Client: The target is the mini-circle protein from Actinomycetota: MAAGTVRGMDGTLERARPADDAPERELLTGMLDHLRGSVVAKVAGLDDEQALRRSVPASALTAAGLVKHLTGVERYWFSIDFAGLPLDPPWGDDAPGAFVPGPEESLASLVAGYEAECARSAEVAAGAALDDRARADDCAFTLRYALVHLIQETARHCGHLDLLRESIDGQTGE

The starting minibinder is: MLPKMTIEELIEELERIERSFKKQLGKALNILAKALESGDPILIDSADFKIRMAVEAFENDVKSAIEEYERRQ

Predicted starting complex, target first:
């Protein structure tokens, strides 16, 4: 578990936001940890039918699918590209398929996989400086950029989760 | 003190930046192709986001590489 875990008012474990004046590393890693916790919180309490429900007209997007997708994004940016590990993303090259859980994947297993991947990403980040470049010679980004990108993408999908959750059971994306 | 950066070193860096851009754009375009086949507006928007991020990173990377070369003269 990354540093800064706190319990929310409803008993849900949430990561605290970093202080407004936190040093750059704490600000970036703390904000991403906060958003990772928000992903888990926004799907908490859903059963598998709800998590697979296509609640937005003309879209195949589901809560479970977003968790699966974000797991692949975490592995891809930190473990595969930044750290140079010889792993495949969970969804390979079929990005639309990355939003569709397999028949044996439950929401619980997808959330556990996401949390495990986030922990691995945190270990990768802890072992490097913000200016360290991704190890692959076909990647130009730094750890700093990977953190910024993940903050942007995770926050975007938290917004999607809010809309899906509201459609499923009327809960707003607080 | 950083050593002087040669033009050959700048070219090598620009080639690395090009490979990085090609890699990220390729992934985003694959997502876009699948999203267009489905007509799914949220998946299309996700692909657009990834394309914009890749293009912006490329522009900034090239600018930064040139600035670093100039700084190290």

What does the site look like?

Consultant: The target's helices present a polar surface including His69, His149, Glu153, Arg156 and His157, which the binder's second helix covers. The first helix reaches the target's loops around Pro96 and Asp138, and the binder's connecting loop sits by the target's Ser59. Every structure and outcome here is computed, and none is measured.

Client: What does Ser46→Tyr do? This serine in the second helix only grazes the target's Phe99 and His157.

Consultant: It is predicted to diminish binding greatly, and the variant has no reliable placement. This interface may not accommodate the ring as it stands, but no contacts show why. The starting design remains the template, meaning the best design so far.

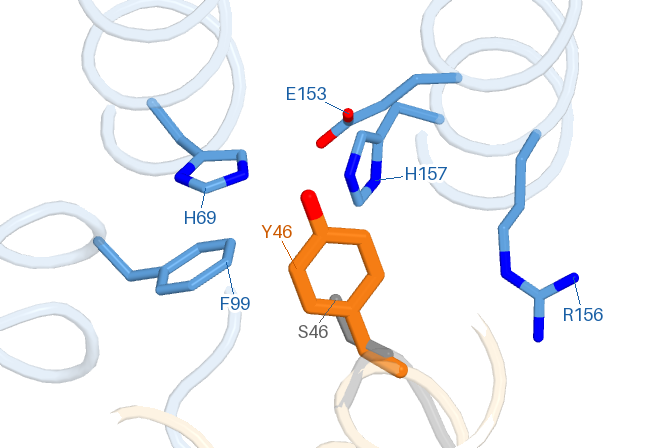
Ser46→Tyr overlaid on the template's pose, with the old side chain gray, the new one orange, and target residues His69, Phe99, Glu153, Arg156 and His157 blue. Dashes in these pictures mark polar contacts in a single prediction; only those that persist from model to model count as bonds in the text.

Client: And Ala35→Phe, in the first helix, where alanine makes no lasting target contact?

Consultant: This too is predicted to diminish binding sharply. No convincing complex emerges; the added bulk may disturb the binder's own packing.

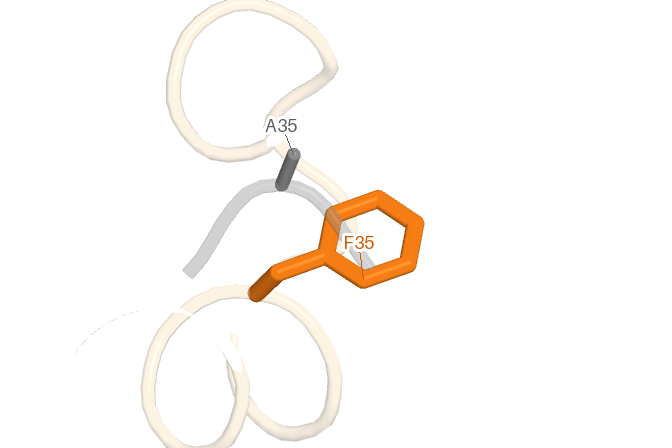
Ala35→Phe, with no target residue near enough to draw.

Client: What about Arg19→Asp/Lys50→Arg? In the first helix, Arg19 hydrogen-bonds to the target's Asp137 backbone and rests against Asp138. In the second, Lys50 forms a salt bridge with the target's Glu153.

Consultant: The pair is predicted to diminish binding greatly, leaving the placement uncertain. Aspartate could be repelled by that acidic loop, though the two mutations' effects cannot be separated.

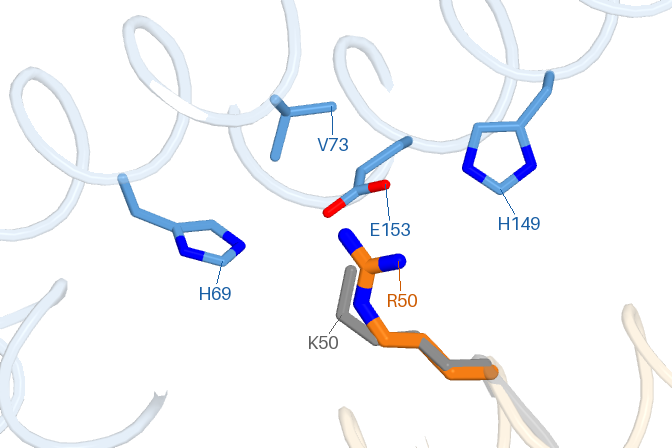
Lys50→Arg overlaid on the template's pose, with target residues His69, Val73, His149 and Glu153.

Client: And Arg19→Asn alone, at that same contact with the target's Asp137 and Asp138?

Consultant: It is predicted to diminish binding, again without a dependable pose. A short, neutral amide probably lacks the reach and positive charge that suit this loop.

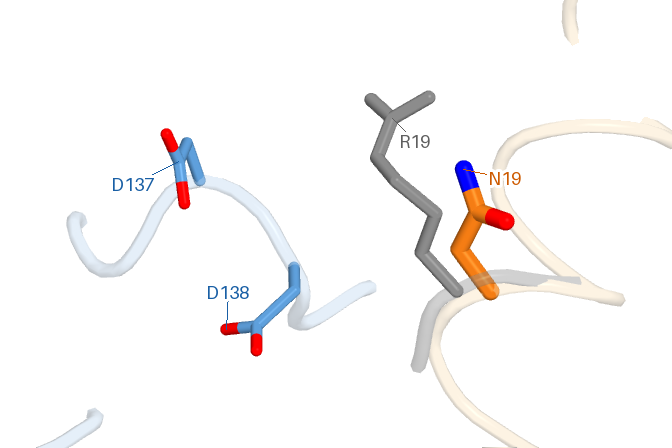
Arg19→Asn beside target residues Asp137 and Asp138.

Client: How does Lys27→Arg/Phe49→Trp fare? Lys27, in the first helix, touches the target's Tyr76 and pairs with Asp81. Phe49, in the second, lies against the target's Gln152, Glu153 and Arg156.

Consultant: This variant is predicted to boost binding and becomes the template. Both new residues keep the old contacts, and Trp49 adds the target's His149, while the binder's Ala57 leaves the target's Tyr145. The broader ring may cover the helix better, but neither mutation can take sole credit.

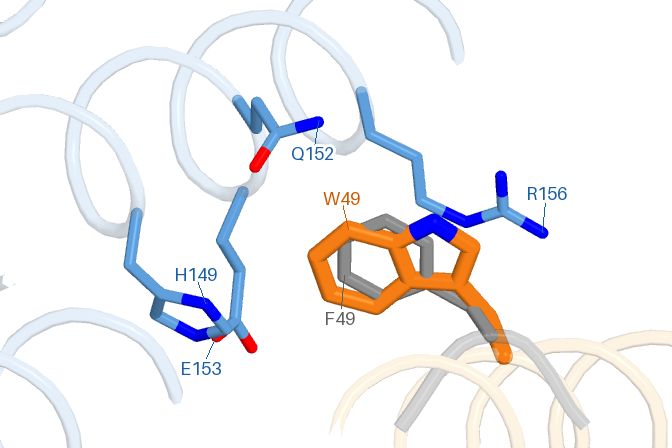
Phe49→Trp with target residues His149, Gln152, Glu153 and Arg156.

Client: What does Ser46→Tyr do on this template, where serine just brushes the target's His157 and His160?

Consultant: Here it is predicted to boost binding greatly, and it is carried forward. Tyr46 hydrogen-bonds to the target's His69 and Glu153 and packs against them, along with Phe99, Arg156 and His157. The ring apparently fills space that serine leaves empty, while its hydroxyl finds polar partners. Since the same mutation fares badly in the starting design, its benefit seems to depend on Arg27, Trp49 or both.

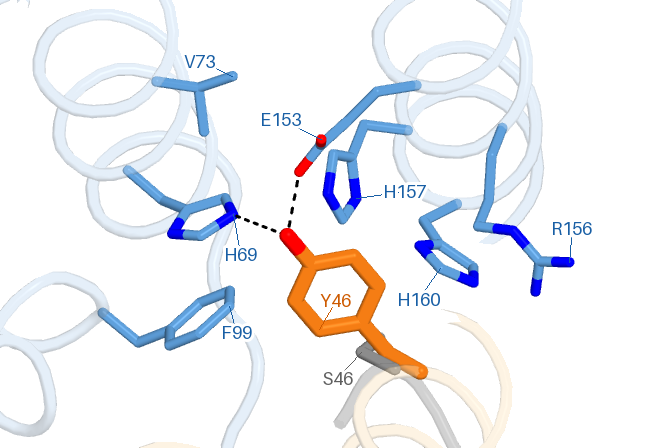
Ser46→Tyr among target residues including His69, Phe99, Glu153, Arg156 and His157.

Client: And Asn30→Thr, in the first helix, where asparagine has no consistent target partner?

Consultant: Predicted binding is about the same, so the template stays. Thr30 touches the target's Pro96, apparently to little effect.

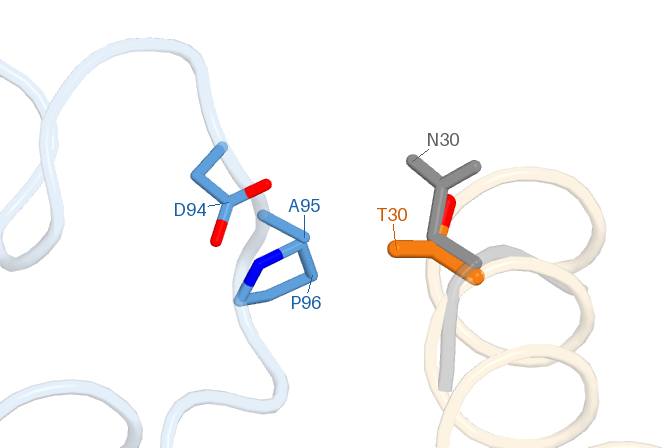
Asn30→Thr near target residues Asp94, Ala95 and Pro96.

Client: What about Tyr46→Gln, replacing the ring that sits among the target's His69, Phe99 and Glu153?

Consultant: That is predicted to diminish binding. Gln46 hydrogen-bonds to the target's Glu153, Arg156 and His157 but loses His69 and Phe99, and some contacts shift elsewhere. Hydrogen bonds seem not to make up for the aromatic packing.

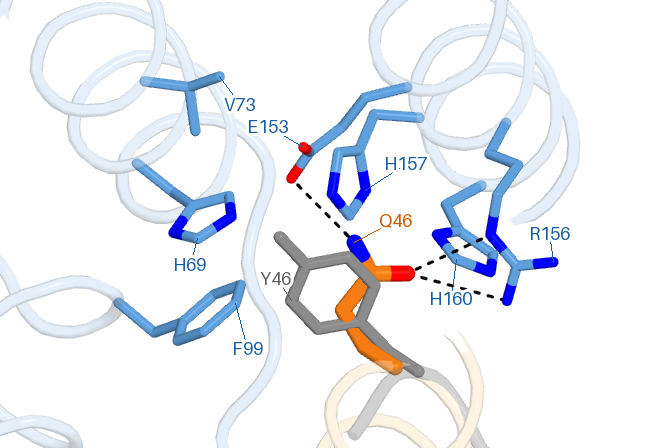
Tyr46→Gln among target residues including His69, Phe99, Glu153, Arg156 and His157.

Client: And Lys23→His/Ile42→Ser? Lys23, in the first helix, bridges the target's Asp81 and Asp138. Ile42, early in the second, nestles against the target's Val56, Ser59, Leu61 and His160.

Consultant: Together they are predicted to diminish binding severely, with no trustworthy bound arrangement. Histidine is shorter and mostly uncharged, and serine offers little hydrophobic surface, so either or both could be responsible.

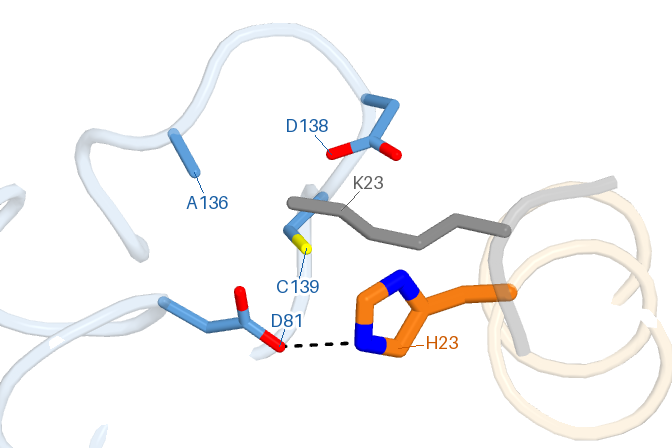
Lys23→His with target residues Asp81, Ala136, Asp138 and Cys139.

Client: What happens with Asp40→Val? This loop aspartate hydrogen-bonds to the target's Ser59 and Ala60 backbone.

Consultant: Valine is predicted to diminish binding. It only skims the target's Ala60 and Leu61, and the binder's Lys34 and Ile42 lose contacts too. The aspartate's hydrogen bonds probably hold this end of the binder in place.

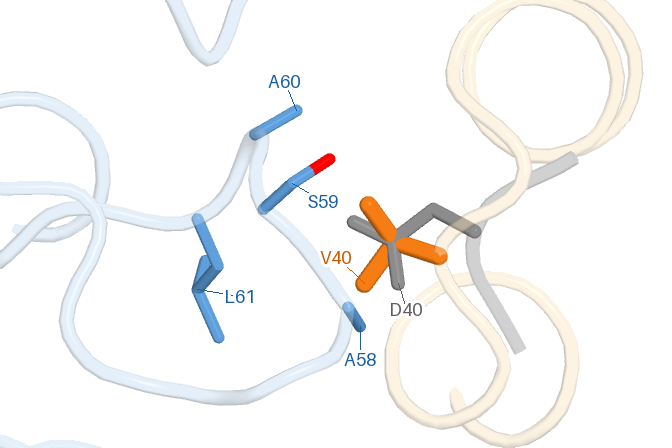
Asp40→Val beside target residues Ala58, Ser59, Ala60 and Leu61.

Client: And Asp45→Ile, in the second helix, where aspartate forms a salt bridge with the target's Arg156?

Consultant: It is predicted to diminish binding greatly, and the binder cannot be placed reliably. A branched, hydrophobic side chain may sit poorly beside that charged arginine.

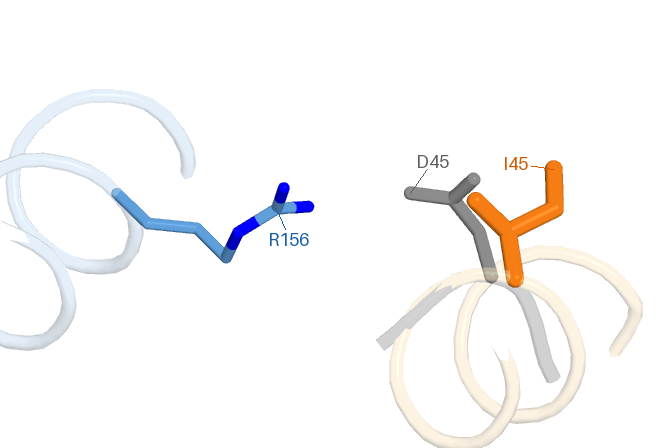
Asp45→Ile overlaid on the template's pose, with target residue Arg156.

Client: How about Lys34→Tyr? This lysine, late in the first helix, leans on the target's Pro96.

Consultant: The mutation is predicted to boost binding and joins the template. Tyr34 lies against the target's Ala95, Pro96 and Phe99, and the binder's Ile31 also reaches Phe99, though its Arg16 and Met53 lose some packing. An aromatic ring likely suits this nonpolar patch better than lysine does.

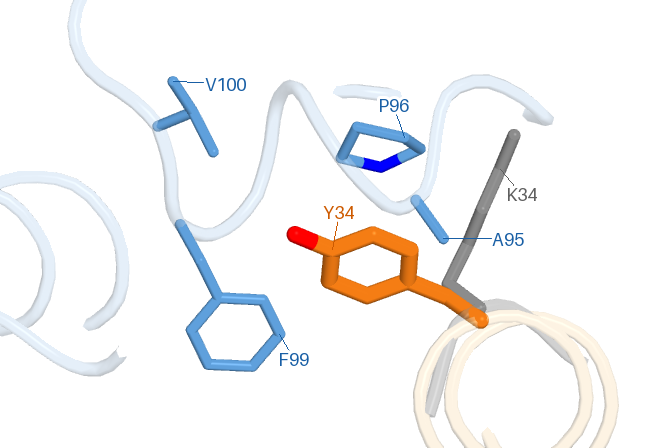
Lys34→Tyr with target residues Ala95, Pro96, Phe99 and Val100.

Client: And Lys50→Ser? Lys50 now hydrogen-bonds to the target's His149 as well as pairing with Glu153.

Consultant: Binding is predicted to hold roughly level, and the template is retained. Ser50 keeps no lasting target contact, so the lysine's interactions appear dispensable here.

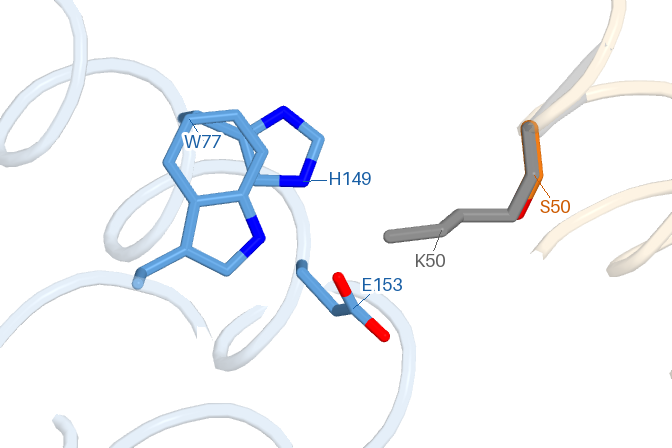
Lys50→Ser with target residues Trp77, His149 and Glu153.

Client: What of Val55→Leu, in the second helix, where valine has no regular target contact?

Consultant: Little change is predicted, and valine stays. Leucine does not engage the target either, which probably explains it.

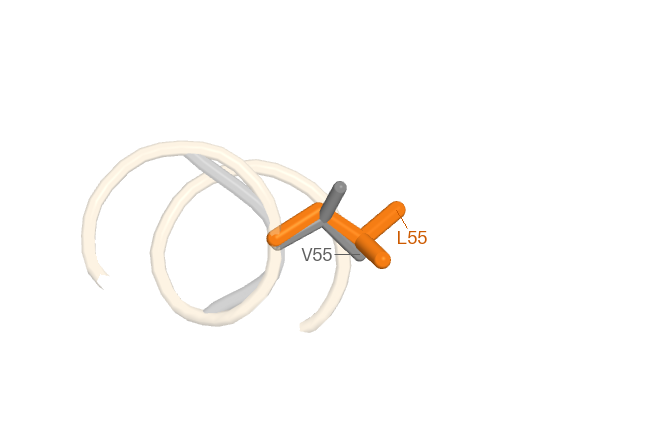
Val55→Leu, with no target residue close enough to show.

Client: And Asp45→Ser, at the salt bridge to the target's Arg156?

Consultant: Predicted binding is essentially unchanged, so the template stands. Ser45 hardly reaches Arg156. The bridge therefore looks optional, suggesting that isoleucine's penalty comes from its shape or hydrophobicity, although the templates differ at position 34.

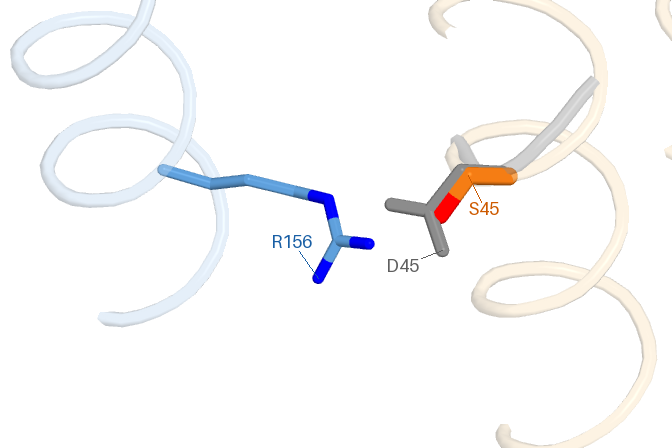
Asp45→Ser beside target residue Arg156.

Client: What about Asn30→Arg/Leu43→Ile? Asn30 now grazes the target's Gly92, Asp93 and Ala95, while Leu43, in the second helix, rests on the target's Leu61 and Phe99.

Consultant: The pair is predicted to leave binding much the same and is not adopted. Arg30 gains a salt bridge to the target's Asp93, and Ile43 keeps leucine's partners. Water may compete with the new bridge, or the two mutations may offset each other.

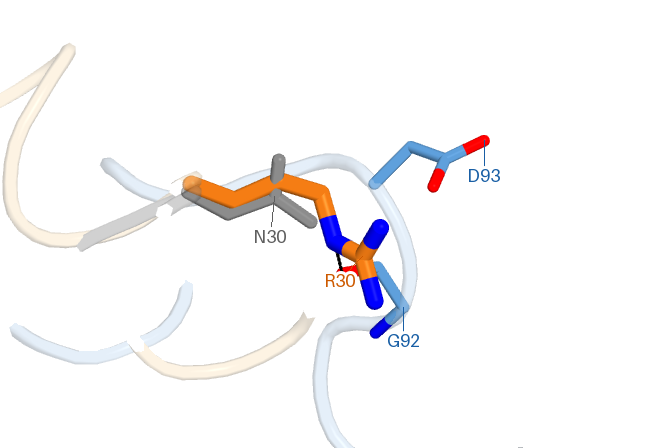
Asn30→Arg near target residues Gly92 and Asp93.

Client: Which design comes out best overall?

Consultant: The one carrying Lys27→Arg/Lys34→Tyr/Ser46→Tyr/Phe49→Trp. This combination is predicted to boost binding greatly over the start, with a confidently modelled interface. Its sequence is: MLPKMTIEELIEELERIERSFKKQLGRALNILAYALESGDPILIDYADWKIRMAVEAFENDVKSAIEEYERRQ

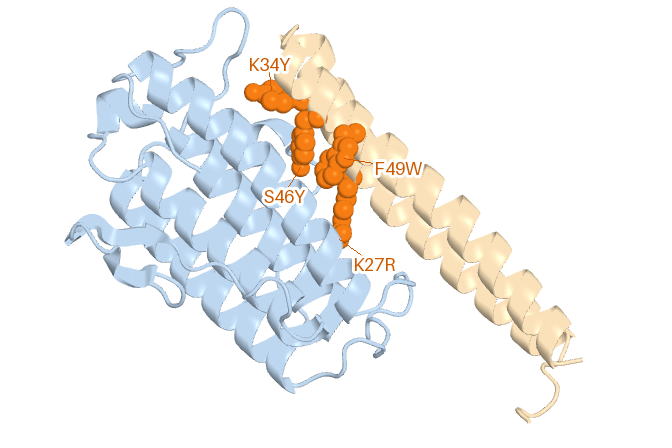
The final complex, with the target pale blue, the binder pale orange, and side chains that differ from the start as orange spheres.

Client: So what does this target want from a binder?

Consultant: The predictions favor aromatic side chains. Tyr46 combines packing with hydrogen bonds to the target's His69 and Glu153, but helps only in the design that also has Arg27 and Trp49. Tyr34 covers the target's nonpolar Pro96 and Phe99.

Around these, they favor a long, positive Arg19 against the target's acidic loop, and Asp40 as a hydrogen-bond acceptor for the target's Ser59 and Ala60. Positive Lys23 and hydrophobic Ile42 are worth keeping, though the evidence covers them only as a pair.

They argue against phenylalanine at binder position 35, valine at 40, isoleucine at 45 and glutamine at 46. Positions 30 and 55 tolerate the replacements discussed, and either 45 or 50 accepts serine, so a salt bridge in the model does not by itself mean stronger predicted binding.